Substitutions in a nanobody against a Cry22Aa Ig-like domain-containing protein

The target was a bacterial protein, pesticidal crystal protein Cry22Aa Ig-like domain-containing protein.

Target sequence: MNKLLQSLSALGVSATLVTPNLNADATTNTTPQIKGANDIVIKKGQDYNLLNGISAFDKEDGDLTDKIKVDGQIDTSKSGKYQIKYHVTDSDGAIKISTRYIEVK

Starting nanobody, numbered sequentially rather than by an antibody scheme: QVQLQESGGGLVQAGGSLRLSCTTSGFTFSIAFMSWFRQAPGEEREFVGAISLEISYTDYADSVKGRFTISRDNAKNTFYLQMNSLKTEDTAVYYCAKLREDVYTKDSKAYYYWGQGTQVTVSS

Every structure here was predicted, and every binding outcome was computed from those structures, not measured.

1. The first mutant put glutamate in place of nanobody Leu99, aspartate in place of Glu101, methionine in place of Val103 and alanine in place of Tyr104, all in CDR3. Leu99 had grazed target Thr27; Glu101 had formed a salt bridge with target Lys96, against which Val103 rested; Tyr104 had held target Ile95 through packing and a backbone hydrogen bond. Predicted affinity fell. No reliable binding mode emerged, perhaps because several contacts were disturbed together. The starting nanobody remained the template.

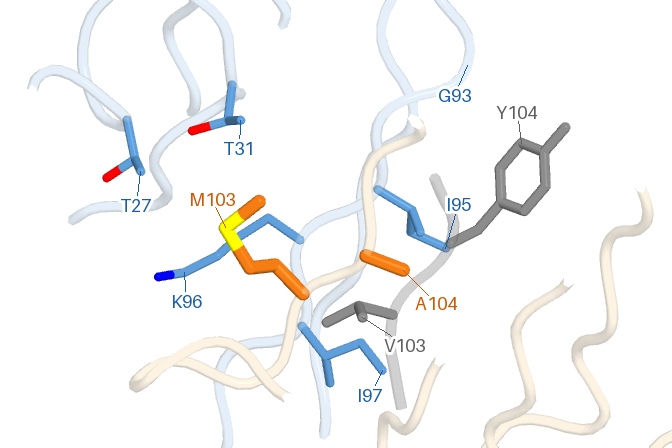
Methionine in place of Val103 and alanine in place of Tyr104 near target Ile95 and Lys96, with old side chains gray, new ones orange and target residues blue. Each close-up shows one of several predicted models, with close polar atoms joined by dashes; a bond that most other predictions lack is treated as absent in the text.

2. Next came threonine in place of Val103, which had leaned on target Lys96. This lowered predicted affinity and left the complex uncertain. In this template, a hydroxyl may have suited the lysine's hydrocarbon stem less well than a methyl group.

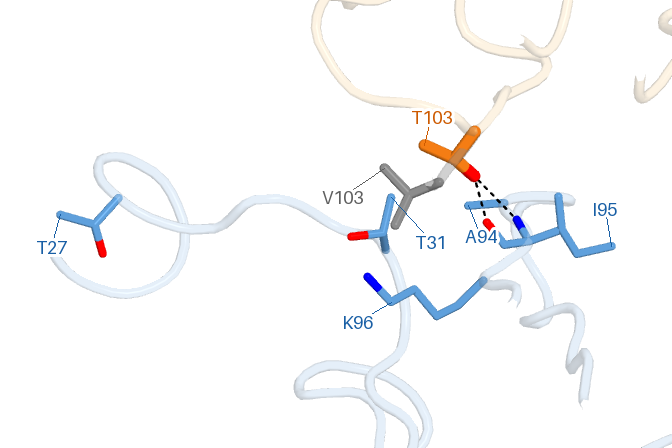
Threonine in place of Val103, near target Thr31 and Lys96.

3. This mutant combined proline in place of Ala32, aspartate in place of Leu99, and glycine in place of both Thr105 and Ala110. Ala32 had lacked a steady partner, while the others had met target Thr27 (faintly), Thr31 and Ala26, respectively. Predicted affinity dropped. The nanobody found no convincing position, possibly because two glycines loosened CDR3.

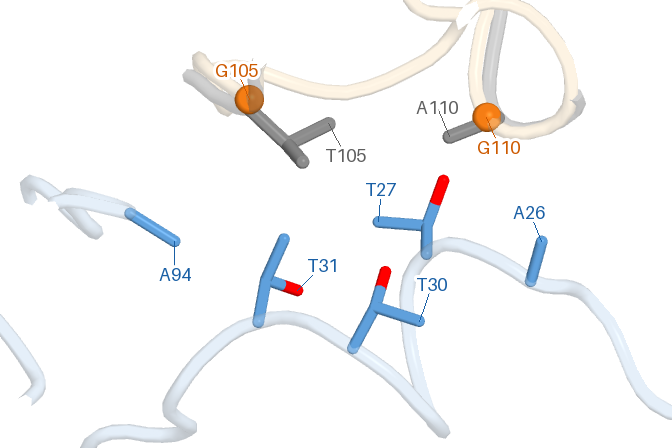
Glycine in place of Thr105 and Ala110, overlaid on the template's pose near target Ala26 and Thr31.

4. Glycine went in place of Asp102, and asparagine in place of Asp107. Asp102 had packed against target Ile97 and paired with its backbone; Asp107 had brushed target Thr30. Predicted affinity fell, with no dependable complex. Glycine can still make backbone bonds, but its flexibility may have made the pairing costlier.

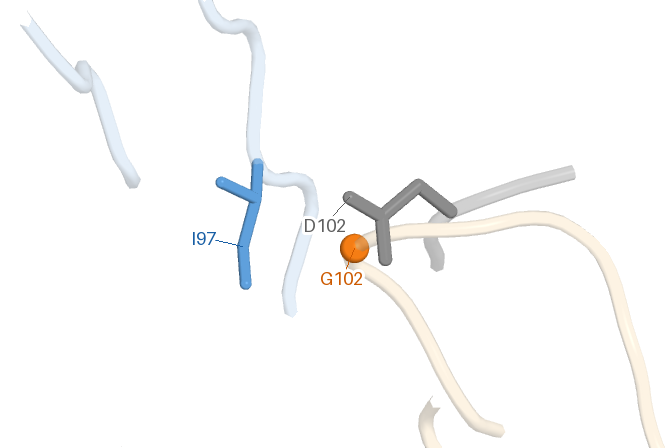
Glycine in place of Asp102, overlaid on the template's pose beside target Ile97.

5. In CDR2, leucine was tried in place of Glu54, which had touched target Ile97 and Lys85, forming a salt bridge with the latter. Predicted affinity rose, and this mutant became the template. The nanobody shifted, with Leu54 lying against target Ile97 and making a backbone hydrogen bond to target Lys85. Nonpolar packing apparently outweighed the lost charge pair.

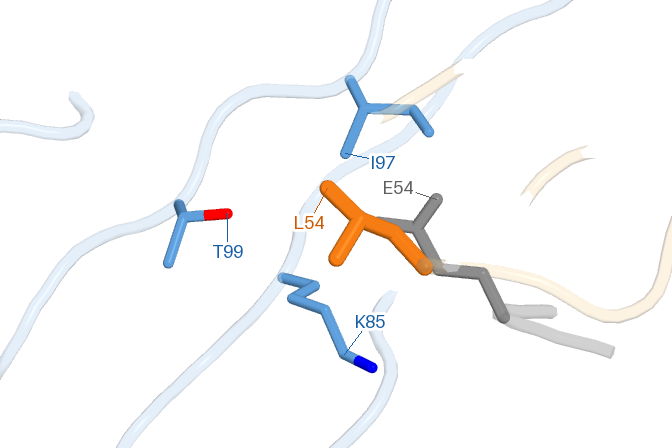
Leucine in place of Glu54, near target Lys85 and Ile97.

6. Glutamate returned in place of Leu54, alongside threonine in place of Arg100, leucine in place of Tyr104 and histidine in place of Thr105. Leu54 had engaged target Lys85 and Ile97, Tyr104 target Ile95, and Thr105 target Thr31; Arg100 had no regular contact. Predicted affinity fell sharply, and no trustworthy arrangement remained. Undoing the previous gain probably contributed, though no substitution was isolated.

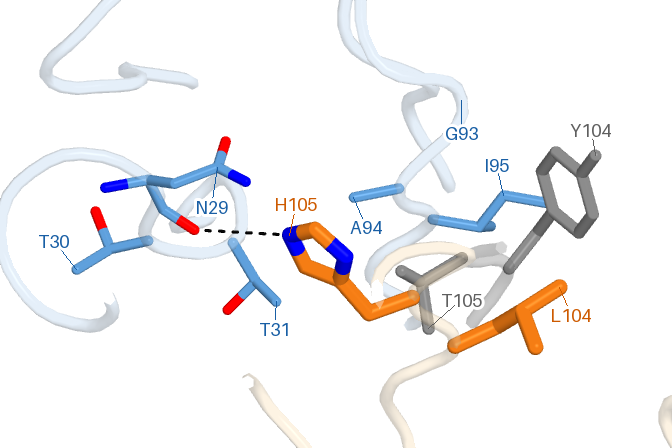
Leucine in place of Tyr104 and histidine in place of Thr105, near target Thr31 and Ile95.

7. Phenylalanine went in place of Tyr104, the backbone and packing partner of target Ile95. A rise in predicted affinity made this the template. Phe104 kept both interactions, while Val103 lost a contact it had acquired with target Thr31. The contacts did not explain the gain, although a ring without a hydroxyl may have suited the nonpolar isoleucine.

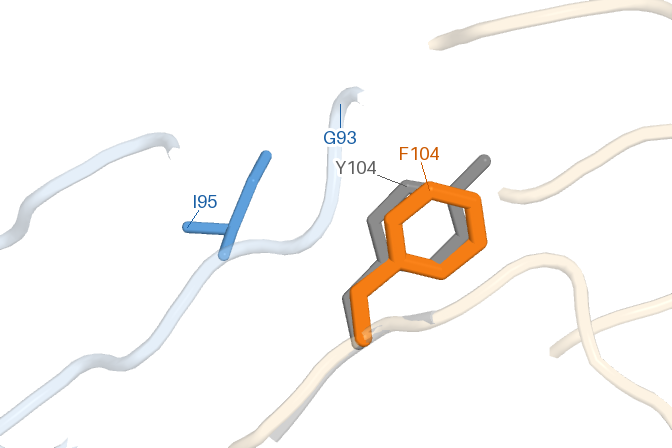
Phenylalanine in place of Tyr104 near target Gly93 and Ile95, with the old nanobody overlaid on the new pose.

8. The next mutant carried serine in place of Phe29, phenylalanine in place of Tyr57, aspartate in place of Glu101 and threonine in place of Val103. Phe29 had no lasting contact; in this template, the others had touched target Ile95, Thr27 and Lys96, respectively. Predicted affinity climbed, and all four were kept. Phe57 stayed on target Ile95, Asp101 formed a salt bridge with target Lys96, Thr103 met target Thr31, and Ser29 remained unengaged. The bridge plausibly helped, but Asp101 and Thr103 had both appeared in rejected mutants, so context seemed to matter.

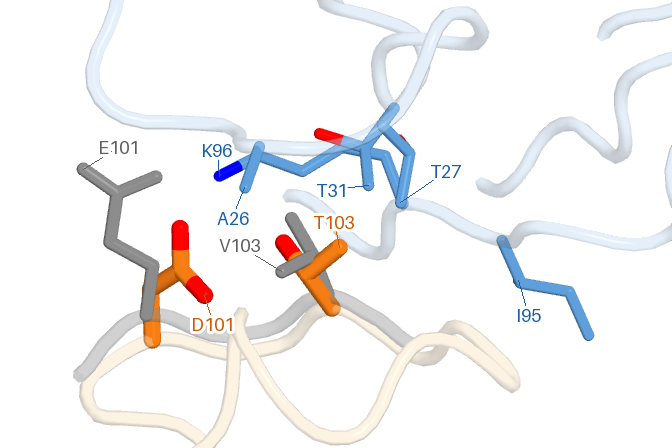
Threonine in place of Val103 and aspartate in place of Glu101, near target Thr27, Thr31 and Lys96.

9. Serine in place of Leu53 accompanied alanine in place of Leu99; neither leucine had steadily touched the target in this template. Predicted affinity rose, and both substitutions were carried forward. The new residues made no steady contact either, so any benefit was presumably indirect, perhaps through loop shape.

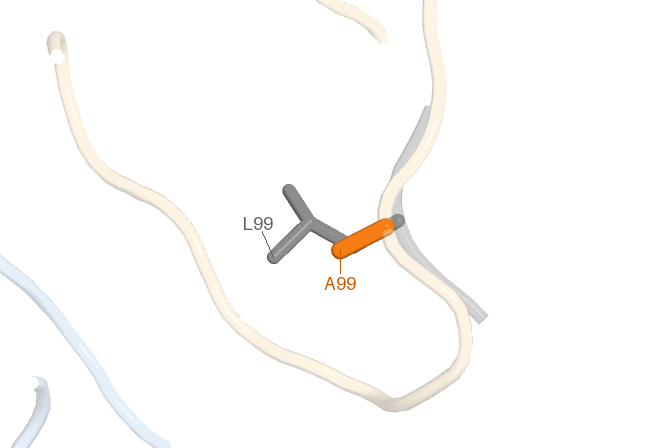
Alanine in place of Leu99, with no target residue near enough to draw.

10. Valine went in place of Thr103, and leucine in place of Phe104, the partners of target Thr31 and Ile95. The result was a fall in predicted affinity. Both contacts persisted and Val103 also reached target Lys96, but Asp101 lost its salt bridge to that lysine. That loss, or the missing ring, may have been responsible.

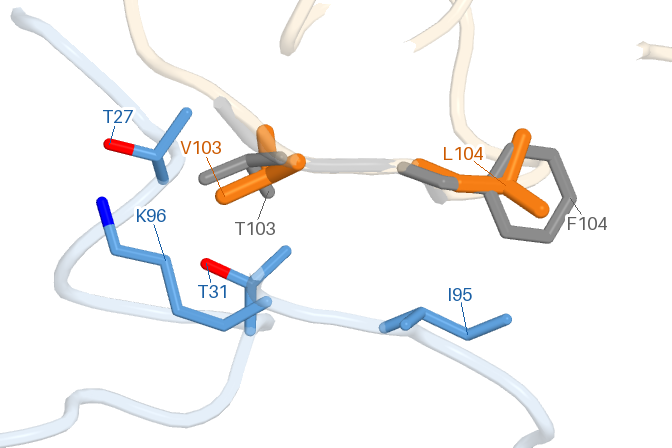
Valine in place of Thr103 and leucine in place of Phe104 near target Thr31, Ile95 and Lys96, with the old nanobody overlaid on the new pose.

11. Valine in place of Thr103 and leucine in place of Phe104 were now joined by lysine in place of Thr58 and tyrosine in place of Thr105. Thr103 and Thr105 had rested on target Thr31, Phe104 on target Ile95, and Thr58 on no consistent partner. Predicted affinity fell steeply, leaving no credible binding mode. The larger loss implicated the added pair, perhaps through tyrosine crowding target Thr31.

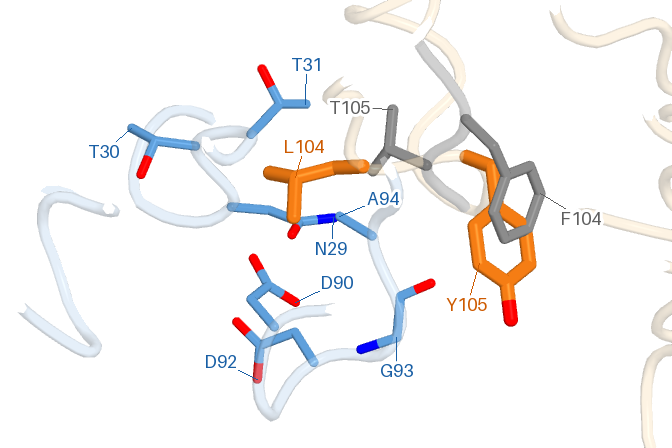
Leucine in place of Phe104 and tyrosine in place of Thr105, overlaid on the template's pose near target Thr31 and Ala94.

12. Alanine was placed alone in place of Thr103, a neighbor of target Thr31. Predicted affinity held about level, and the template was retained. The nanobody shifted, yet Ala103 still touched the same residue, suggesting that the hydroxyl at 103 was dispensable.

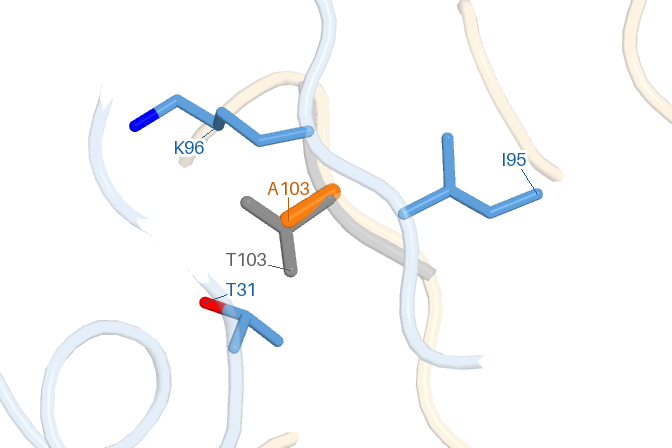
Alanine in place of Thr103 near target Thr31, with the old nanobody overlaid on the new pose.

13. Asparagine in place of Phe33 came with leucine in place of Asp107. Phe33, in CDR1, had covered target Ile95 and Ile97; Asp107 no longer had a steady partner. A large fall in predicted affinity followed. In the shifted complex, Asn33 only skimmed target Ile97 and Leu107 stayed unengaged, although Thr105 gained contact with target Ala94. Lost hydrophobic cover was the likely cause.

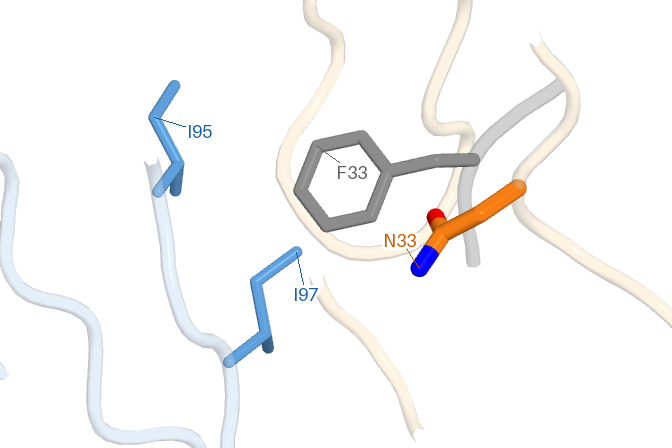
Asparagine in place of Phe33, near target Ile95 and Ile97.

14. Tryptophan went in place of Phe33, over those same target isoleucines. Predicted affinity dropped markedly. Trp33 still touched both, but the nanobody moved, suggesting that the larger ring fitted only at a cost elsewhere.

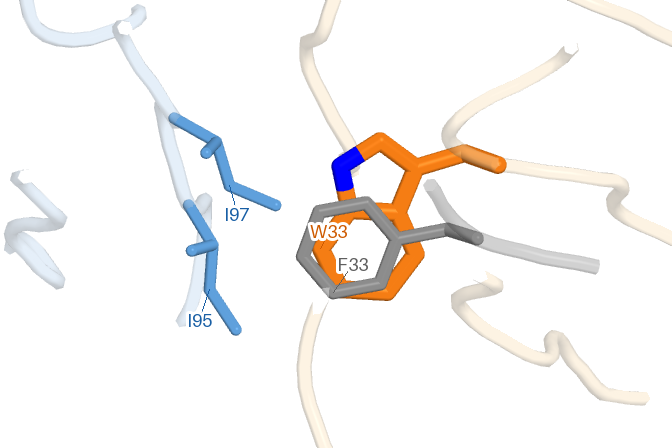
Tryptophan in place of Phe33, near target Ile95 and Ile97.

15. Another mutant had tyrosine in place of Ala32, which had just reached target Ile97. Predicted affinity fell far below the template's. Tyr32 merely grazed target Thr99, so its bulk added little contact and may have disturbed neighboring Phe33.

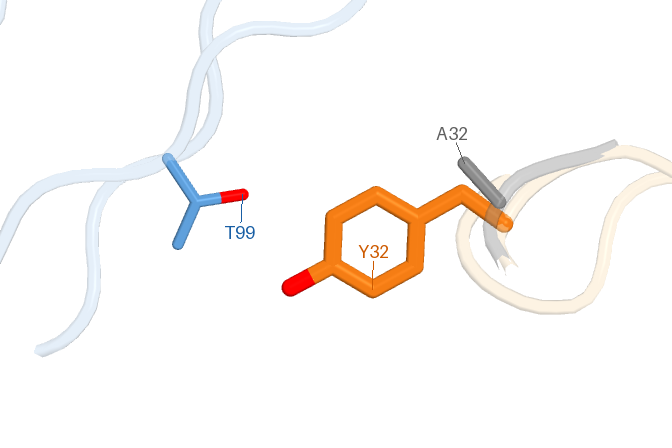
Tyrosine in place of Ala32 near target Thr99, with the old nanobody overlaid on the new pose.

16. Leucine alone went in place of Phe104, which had packed and hydrogen-bonded with target Ile95. Predicted affinity declined. Leu104 preserved both interactions, so the broad ring probably offered a better fit. This substitution could thus have accounted for the fall in mutant 10.

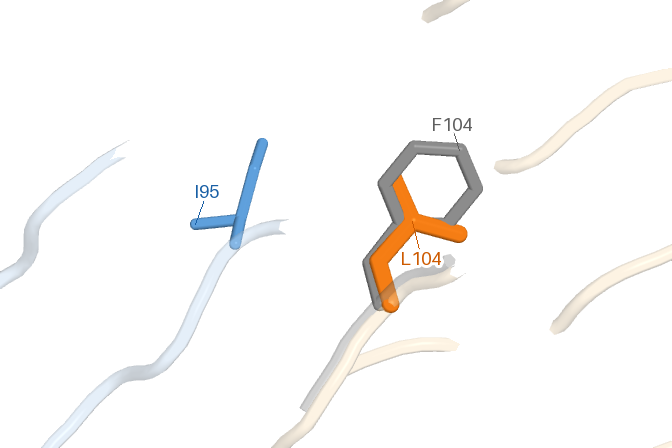
Leucine in place of Phe104 beside target Ile95, with the old nanobody overlaid on the new pose.

The best design was mutant 9, with predicted affinity far above the starting nanobody's. It had accumulated Ser29, Ser53, Leu54, Phe57, Ala99, Asp101, Thr103 and Phe104.

Final sequence: QVQLQESGGGLVQAGGSLRLSCTTSGFTSSIAFMSWFRQAPGEEREFVGAISSLISFTDYADSVKGRFTISRDNAKNTFYLQMNSLKTEDTAVYYCAKARDDTFTKDSKAYYYWGQGTQVTVSS

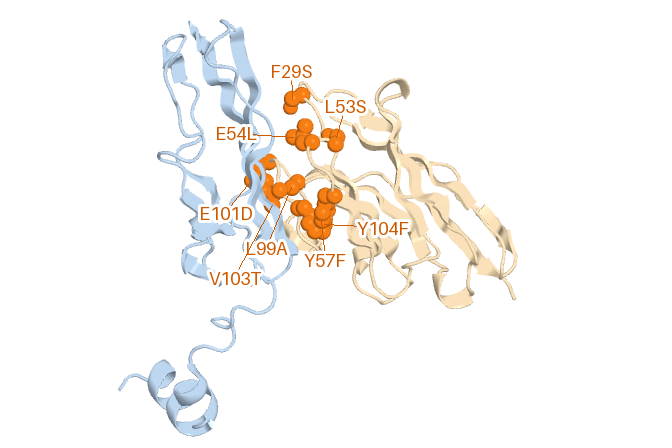
The final complex, with the target pale blue, the nanobody pale orange and side chains differing from the start as orange spheres.

The predictions favored nonpolar cover for the target strand bearing Ile95 and Ile97, supplied by nanobody Phe33, Leu54, Ile55, Phe57 and Phe104. Leu54 and Ile55 also reached target Lys85 and His87, respectively. Along CDR3, the favored arrangement had backbone hydrogen bonds from Asp102 and Phe104 to that strand, an acidic residue at 101 facing target Lys96, and small side chains at 103 and 105 against target Thr31.

Phenylalanine was preferred to tryptophan at nanobody position 33, and to tyrosine or leucine at 104. The predictions also argued against bulk at 32 and glutamate at 54. Less certainly, since these came with other substitutions, they disfavored a small polar residue at 33, glycine at 102, and glycine or large rings at 105.